Side chains at the interface between a minibinder and thioredoxin

The starting design is a helical minibinder of 68 residues that rests its second and third helices against thioredoxin, a small redox protein. It covers a patch made largely of loops, including an exposed tryptophan.

Target sequence: MESFKDVISSGQLVLVDFYATWCGPCKTMHPVLLELKQRLGEQIRILKIDVDKYQNTAAEYRIQSVPTLMLFRNGQMLWRQSGALPLNALLQQVQAHL

Starting binder sequence: SRAFFRYMVRKYARYIRLFRRGSLRAADEFYAILRALLARPDLTPGQKEVVRGFLHPFFAARQRRRAA

Computed backbone of the complex, before any changes:
């Protein structure tokens, strides 16, 4: 089984979506992330983390609001942002780190 | 739903007071209660939105206390 640490430590660019099932704005990210994955294919890996199921991970990264988006490569956080983003804004951020 | 908001404040006032005094245990318990309320089929969409209105800031405050 691949852990969160294993996933973000790969050489691939990883976009993490910290979310909660009770969070309305988090639901708007689903179609955005699907389209992002379609456009970027294997250039991006998308990981969704339920903050209520993975409380230690959410605490480690000091997640204080949902959704929170983060980009990782080789175990290093390249970018983070609290709040939902539309596709164009998210794509700009991801493309800046490709 | 102002009436439901007032109901929530009155019914759960003890948890709000204990959390303000620093009780992480009260925060954890109220967080669990709020999540359970959203699972109830008998709440209207407007009532659920009131519950979400408690959840967002309470999640933020709870996470902040865990980080301290």

Every structure and outcome described here is computed, and none has been checked by experiment.

From helix 2, the binder's Y31, R35 and L38 gather around that tryptophan, the target's W22, and the first two also engage the target's D52. From helix 3, the binder's R52, L55, H56 and F59 meet the same tryptophan, while its F59 and Q63 lie along the target loop running from I63 to V66. Each variant is made from the best design so far and compared with it.

What does R35->W do in the binder's helix 2? Predicted affinity decreases sharply. The arginine lies against the target's W22 and forms a salt bridge with its D52, whereas the tryptophan variant cannot be placed reliably on the target. Trading a flexible, positive side chain for a bulky neutral ring removes the charge pairing, which probably accounts for part of the loss.

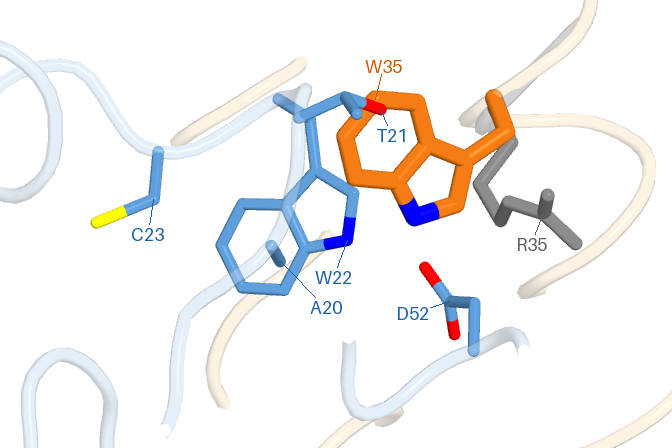
R35->W laid onto the earlier design's pose, with the old side chain in gray, the new one in orange, and target residues including W22 and D52 in blue. Throughout, dashed lines are the polar contacts of just the one model drawn; a bond that most other predictions lack is treated as absent in the text.

How does the binder fare with F59->E in helix 3? It is a poorer predicted binder. The phenylalanine touches the target's W22, V51 and the whole stretch from I63 to V66, and with glutamate no dependable binding arrangement emerges. A carboxylate is costly to take out of water, so it is likely a poor substitute for a ring among these partly nonpolar neighbors.

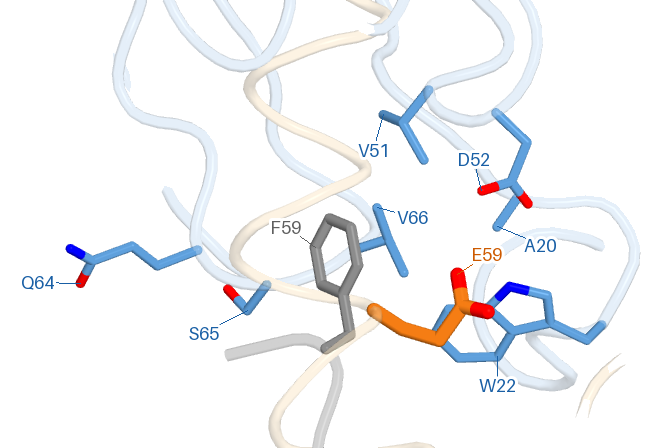
F59->E laid onto the earlier design's pose, near the target's W22, V51 and Q64 to V66.

One turn along the same helix, what follows from Q63->D? This variant is expected to be a much weaker binder. The glutamine hydrogen bonds to the backbone of the target's I63 and rests against I63 and Q64, but the variant's position on the target is uncertain. Aspartate is shorter and lacks glutamine's hydrogen bond donor, so it may be unable to keep that backbone link.

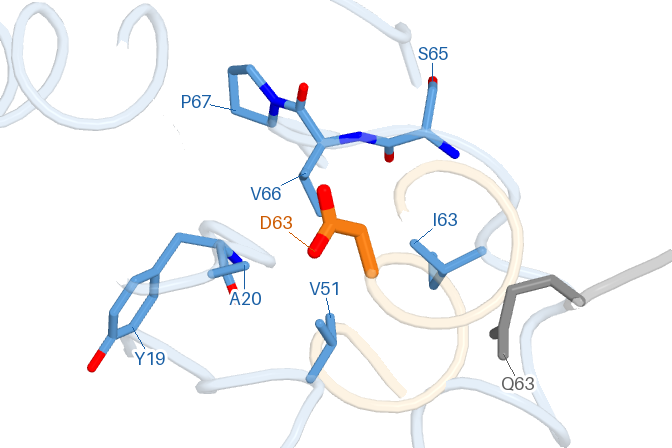
Q63->D laid onto the earlier design's pose, with the target's I63, S65 and V66.

What happens with Y31->G in the binder's helix 2? The change is computed to be highly unfavorable. The tyrosine both packs against and hydrogen bonds to the target's W22 and D52. Glycine has no side chain for either job and may also loosen the helix, which could explain why the modelled complex becomes unreliable.

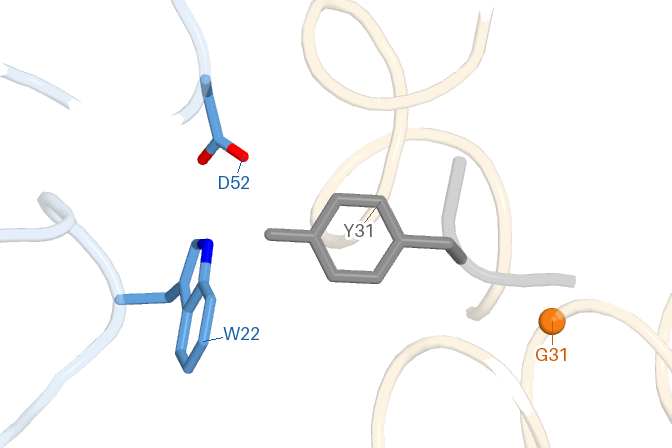
Y31->G beside the target's W22 and D52.

And if the same position takes a different ring, with Y31->H? Predicted affinity again decreases steeply, and no clear placement is found. Histidine is aromatic and can form hydrogen bonds, but it does not extend as far as the tyrosine hydroxyl. Together, the two variants suggest that engaging the target's W22 and D52 depends on tyrosine's particular length and shape.

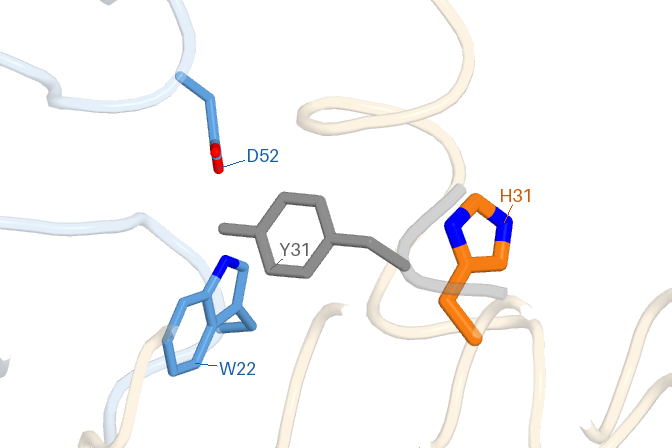
Y31->H with the target's W22 and D52.

What is the effect of R52->W in the binder's helix 3? The result is a poorer predicted binder. The arginine hydrogen bonds to the backbone of the target's W22, although it also sits near the like charge of the target's K27. Tryptophan removes that repulsion, yet the variant has no well-defined bound position. Its rigid ring may fit badly here while giving up the hydrogen bond.

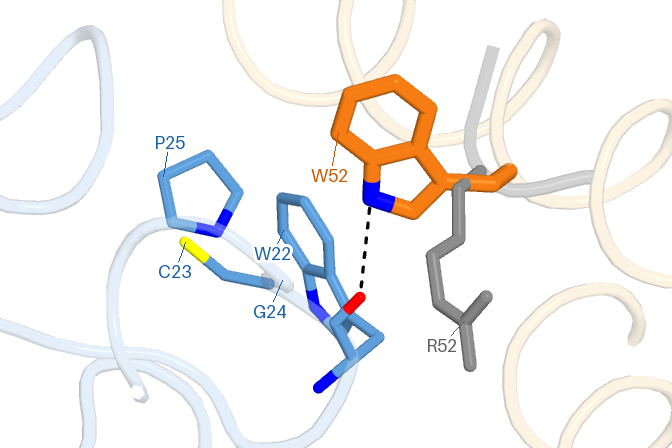
R52->W next to the target's W22, C23, G24 and P25.

What about reversing the charge there, with R52->E? Predicted affinity increases. In place of the arginine's bond to the target's W22 backbone, the glutamate packs against the target's C23 and hydrogen bonds to the backbone of its G24. That glycine lies at the start of a helix, where free backbone NH groups commonly welcome a carboxylate. Since tryptophan also removes the positive charge, the gain probably reflects glutamate's own fit and charge as well as any relief of repulsion. R52->E is carried forward.

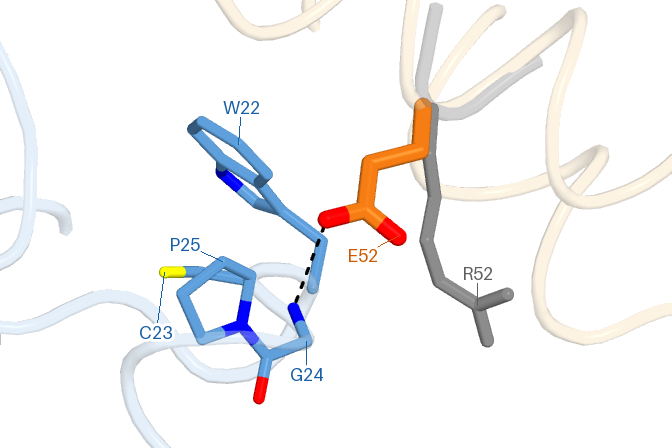
R52->E alongside the target segment from W22 to P25.

How do R35->H in the binder's helix 2 and H56->I in its helix 3 perform together? The pair is computed to be very unfavorable. Both original residues touch the target's W22, and the arginine also pairs with its D52, while the variant yields no trustworthy complex. A short, mostly neutral histidine is unlikely to sustain that salt bridge, but the effects of the two changes cannot be separated.

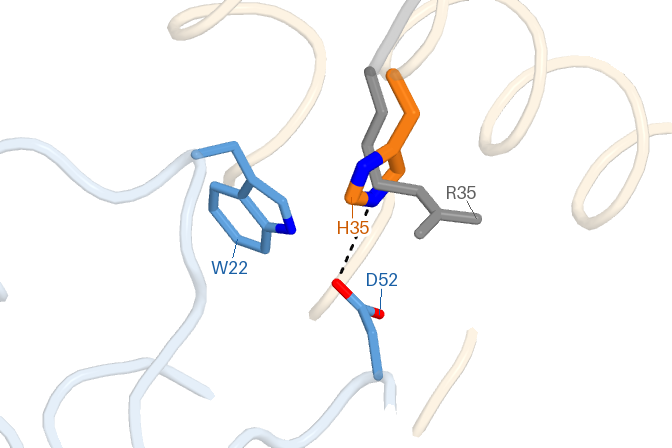
R35->H near the target's W22 and D52.

What comes of changing two helix 3 neighbors, L55->M and H56->R? A far weaker binder is expected. The leucine and histidine both lean on the target's W22, and once they are replaced the binder's placement is in doubt. Longer, more flexible side chains may make a less settled seat for the ring, though either change could be responsible.

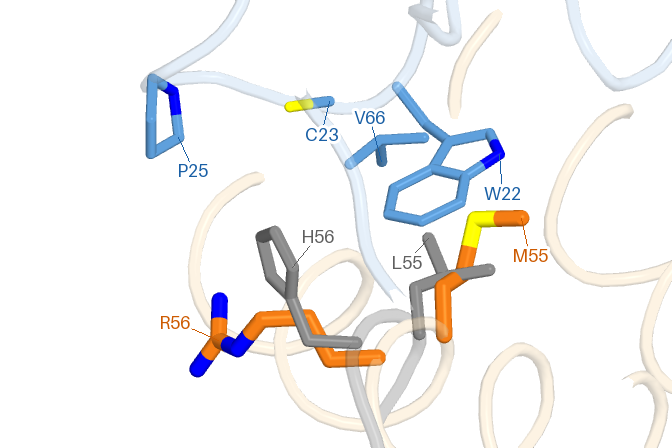
L55->M and H56->R with the target's W22, C23, P25 and V66.

How does the binder respond to a larger aromatic ring, F59->W? It becomes a much poorer predicted binder. The phenylalanine fits between the target's W22, V51 and the loop from I63 to V66, and no convincing arrangement is found for tryptophan. Taken with the glutamate result, this suggests a site selective for both nonpolar character and size.

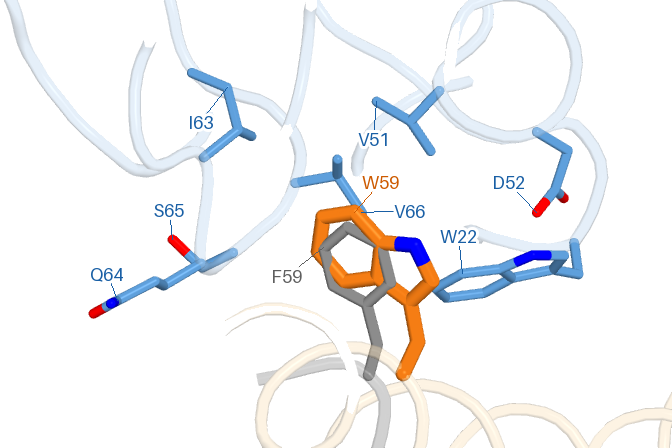
F59->W among the target's W22, V51, D52 and I63 to V66.

Near the end of the binder's helix 3, does A67->S make a difference? Predicted affinity is essentially unchanged. The alanine only grazes the target's R62, while the serine hydrogen bonds to the backbone of the target's A59. At the rim of an interface, such a bond may do little more than replace one with water. The best design so far keeps its alanine.

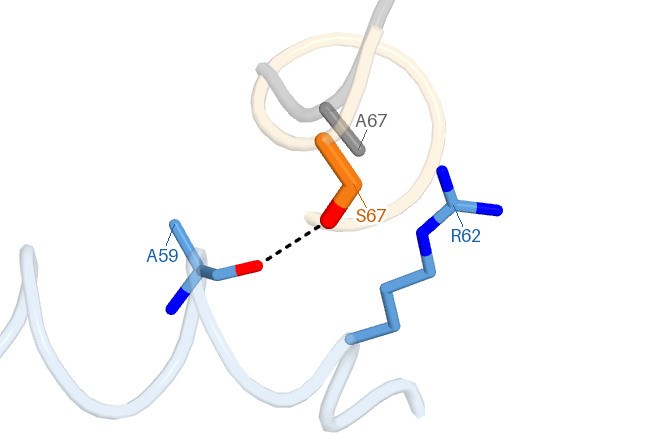
A67->S with the target's A59 and R62.

What does H56->W do in the binder's helix 3? It is computed to be unfavorable. In the best design so far the histidine touches the target's W22, and tryptophan extends that contact to the target's C23, P25 and V66. However, the binder's E52 loses its hold on the target's C23 and G24, and the binder's F59 parts from the target's I63. The large ring seems to make its own contacts at the expense of more useful ones nearby.

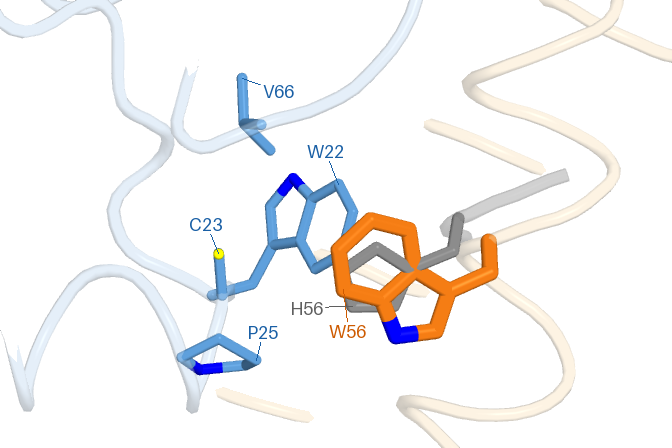
H56->W facing the target's W22, C23, P25 and V66.

Back in helix 2, what is the outcome of L38->F? This variant is expected to be a much stronger binder. Leucine and phenylalanine both lie against the target's W22, but a flat aromatic ring plausibly complements the tryptophan better. The surroundings shift too. The binder's R62 gains a salt bridge with the target's D52, a hydrogen bond to its V51 backbone and contact with its Q55, while the binder's R35 stops packing against the target's W22. The benefit may come from both the ring and this rearrangement, and L38->F joins R52->E in the best design so far.

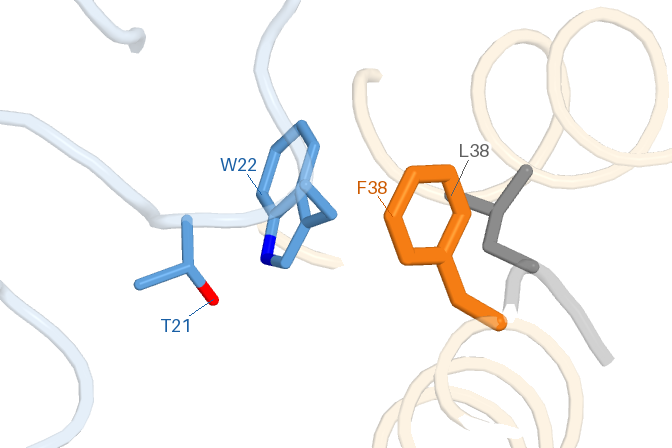
L38->F beside the target's T21 and W22.

What if helix 3 takes E52->A and F59->L at once? Predicted affinity decreases greatly, and the way this variant would sit is unresolved. Alanine cannot reproduce the glutamate's hydrogen bond to the target's G24 and offers less surface to its W22 and C23. Leucine stays nonpolar but may not span the phenylalanine's site. Both losses are plausible, and this variant does not show which matters more.

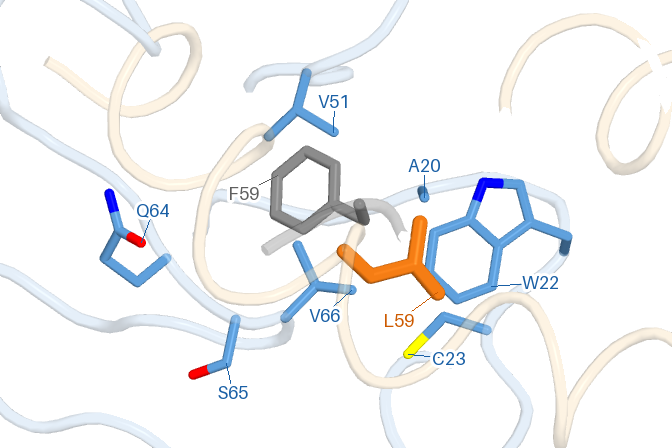
F59->L laid onto the earlier design's pose, with the target's W22, V51 and Q64 to V66.

Do F19->V in the binder's helix 1 and R65->L in its helix 3 alter anything? Together they give a better predicted binder. Neither position has a lasting contact with the target, before or after. Elsewhere, the binder's H56 picks up the target's C23, and the binder's R62 exchanges its earlier contacts with the target's V51, D52 and Q55 for a hydrogen bond to that Q55. These shifts do not clearly explain the gain, and neither change can be credited alone. Both are carried forward.

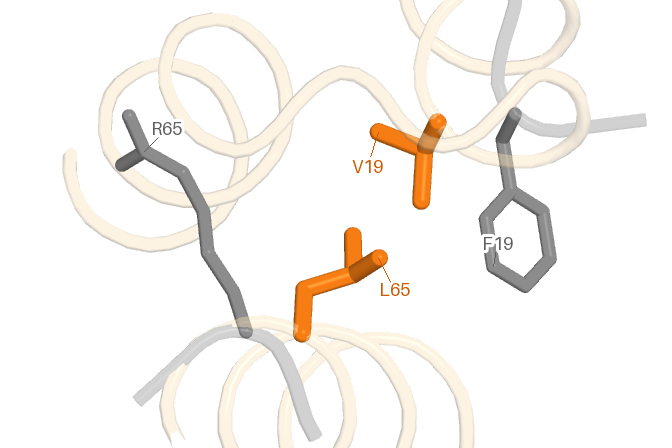
F19->V and R65->L on the binder, with no target residue close enough to be drawn.

How does R66->Q, toward the end of the binder's helix 3, turn out? A weaker binder is expected. The arginine only brushes the target's Q55 and N56, and the glutamine makes no consistent contact, although the binder's R64 now meets the target's Q64. The arginine's reach or charge may help, but such faint contacts leave the cause unclear.

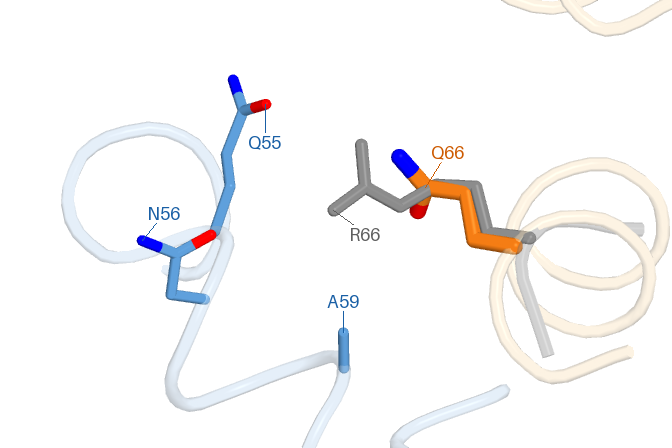
R66->Q near the target's Q55, N56 and A59.

What does a small polar side chain do in helix 3, with H56->S? The change is computed to be unfavorable. The histidine rests on the target's W22 and C23, whereas serine scarcely reaches the tryptophan, and a new contact between the binder's R64 and the target's Q64 does not make up the difference. Since tryptophan also lowers predicted affinity here, the position appears to suit a medium-sized ring.

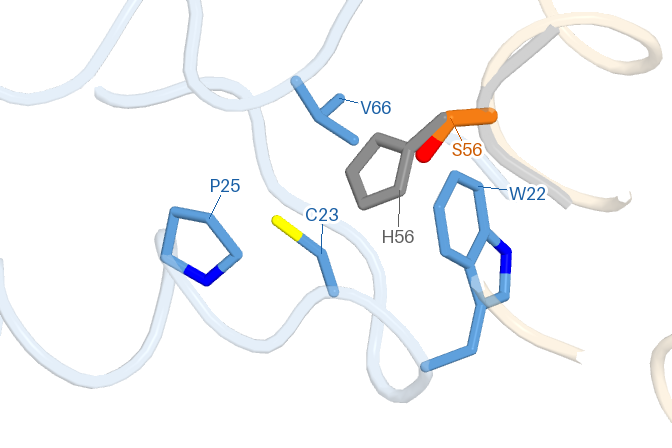
H56->S with the target's W22, C23, P25 and V66.

The best design overall carries F19->V, L38->F, R52->E and R65->L. It is a far better predicted binder than the starting design, and its interface is modelled with confidence.

Final binder sequence: SRAFFRYMVRKYARYIRLVRRGSLRAADEFYAILRALFARPDLTPGQKEVVEGFLHPFFAARQRLRAA

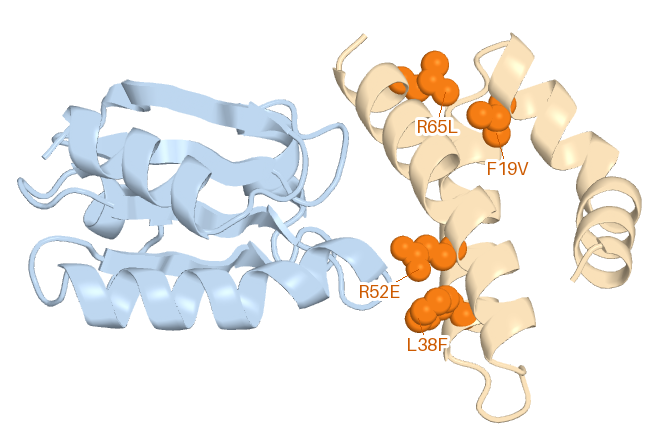
The whole final complex, with the target in pale blue, the binder in pale orange and the side chains that differ from the start as orange spheres.

For this face of thioredoxin, the predictions favor a binder that surrounds the target's W22 with closely fitting side chains and adds polar links around it. On binder helix 2, that means tyrosine at 31 to engage the target's W22 and D52, arginine at 35 to pair with that aspartate, and phenylalanine at 38 against the tryptophan. On helix 3, they favor glutamate at 52 for the target's G24 backbone, histidine at 56 beside the leucine at 55, phenylalanine at 59 between the tryptophan and the neighboring loops, and glutamine at 63 for the target's I63 backbone. Outside this core, they prefer arginine to glutamine at binder position 66, and support valine at 19 and leucine at 65 as a pair.

The predictions argue against tryptophan at binder positions 35, 52, 56 and 59, acidic side chains at 59 and 63, and smaller side chains at 31 and 56. They also show that an added contact need not help, so each change is best judged by what happens across the whole interface.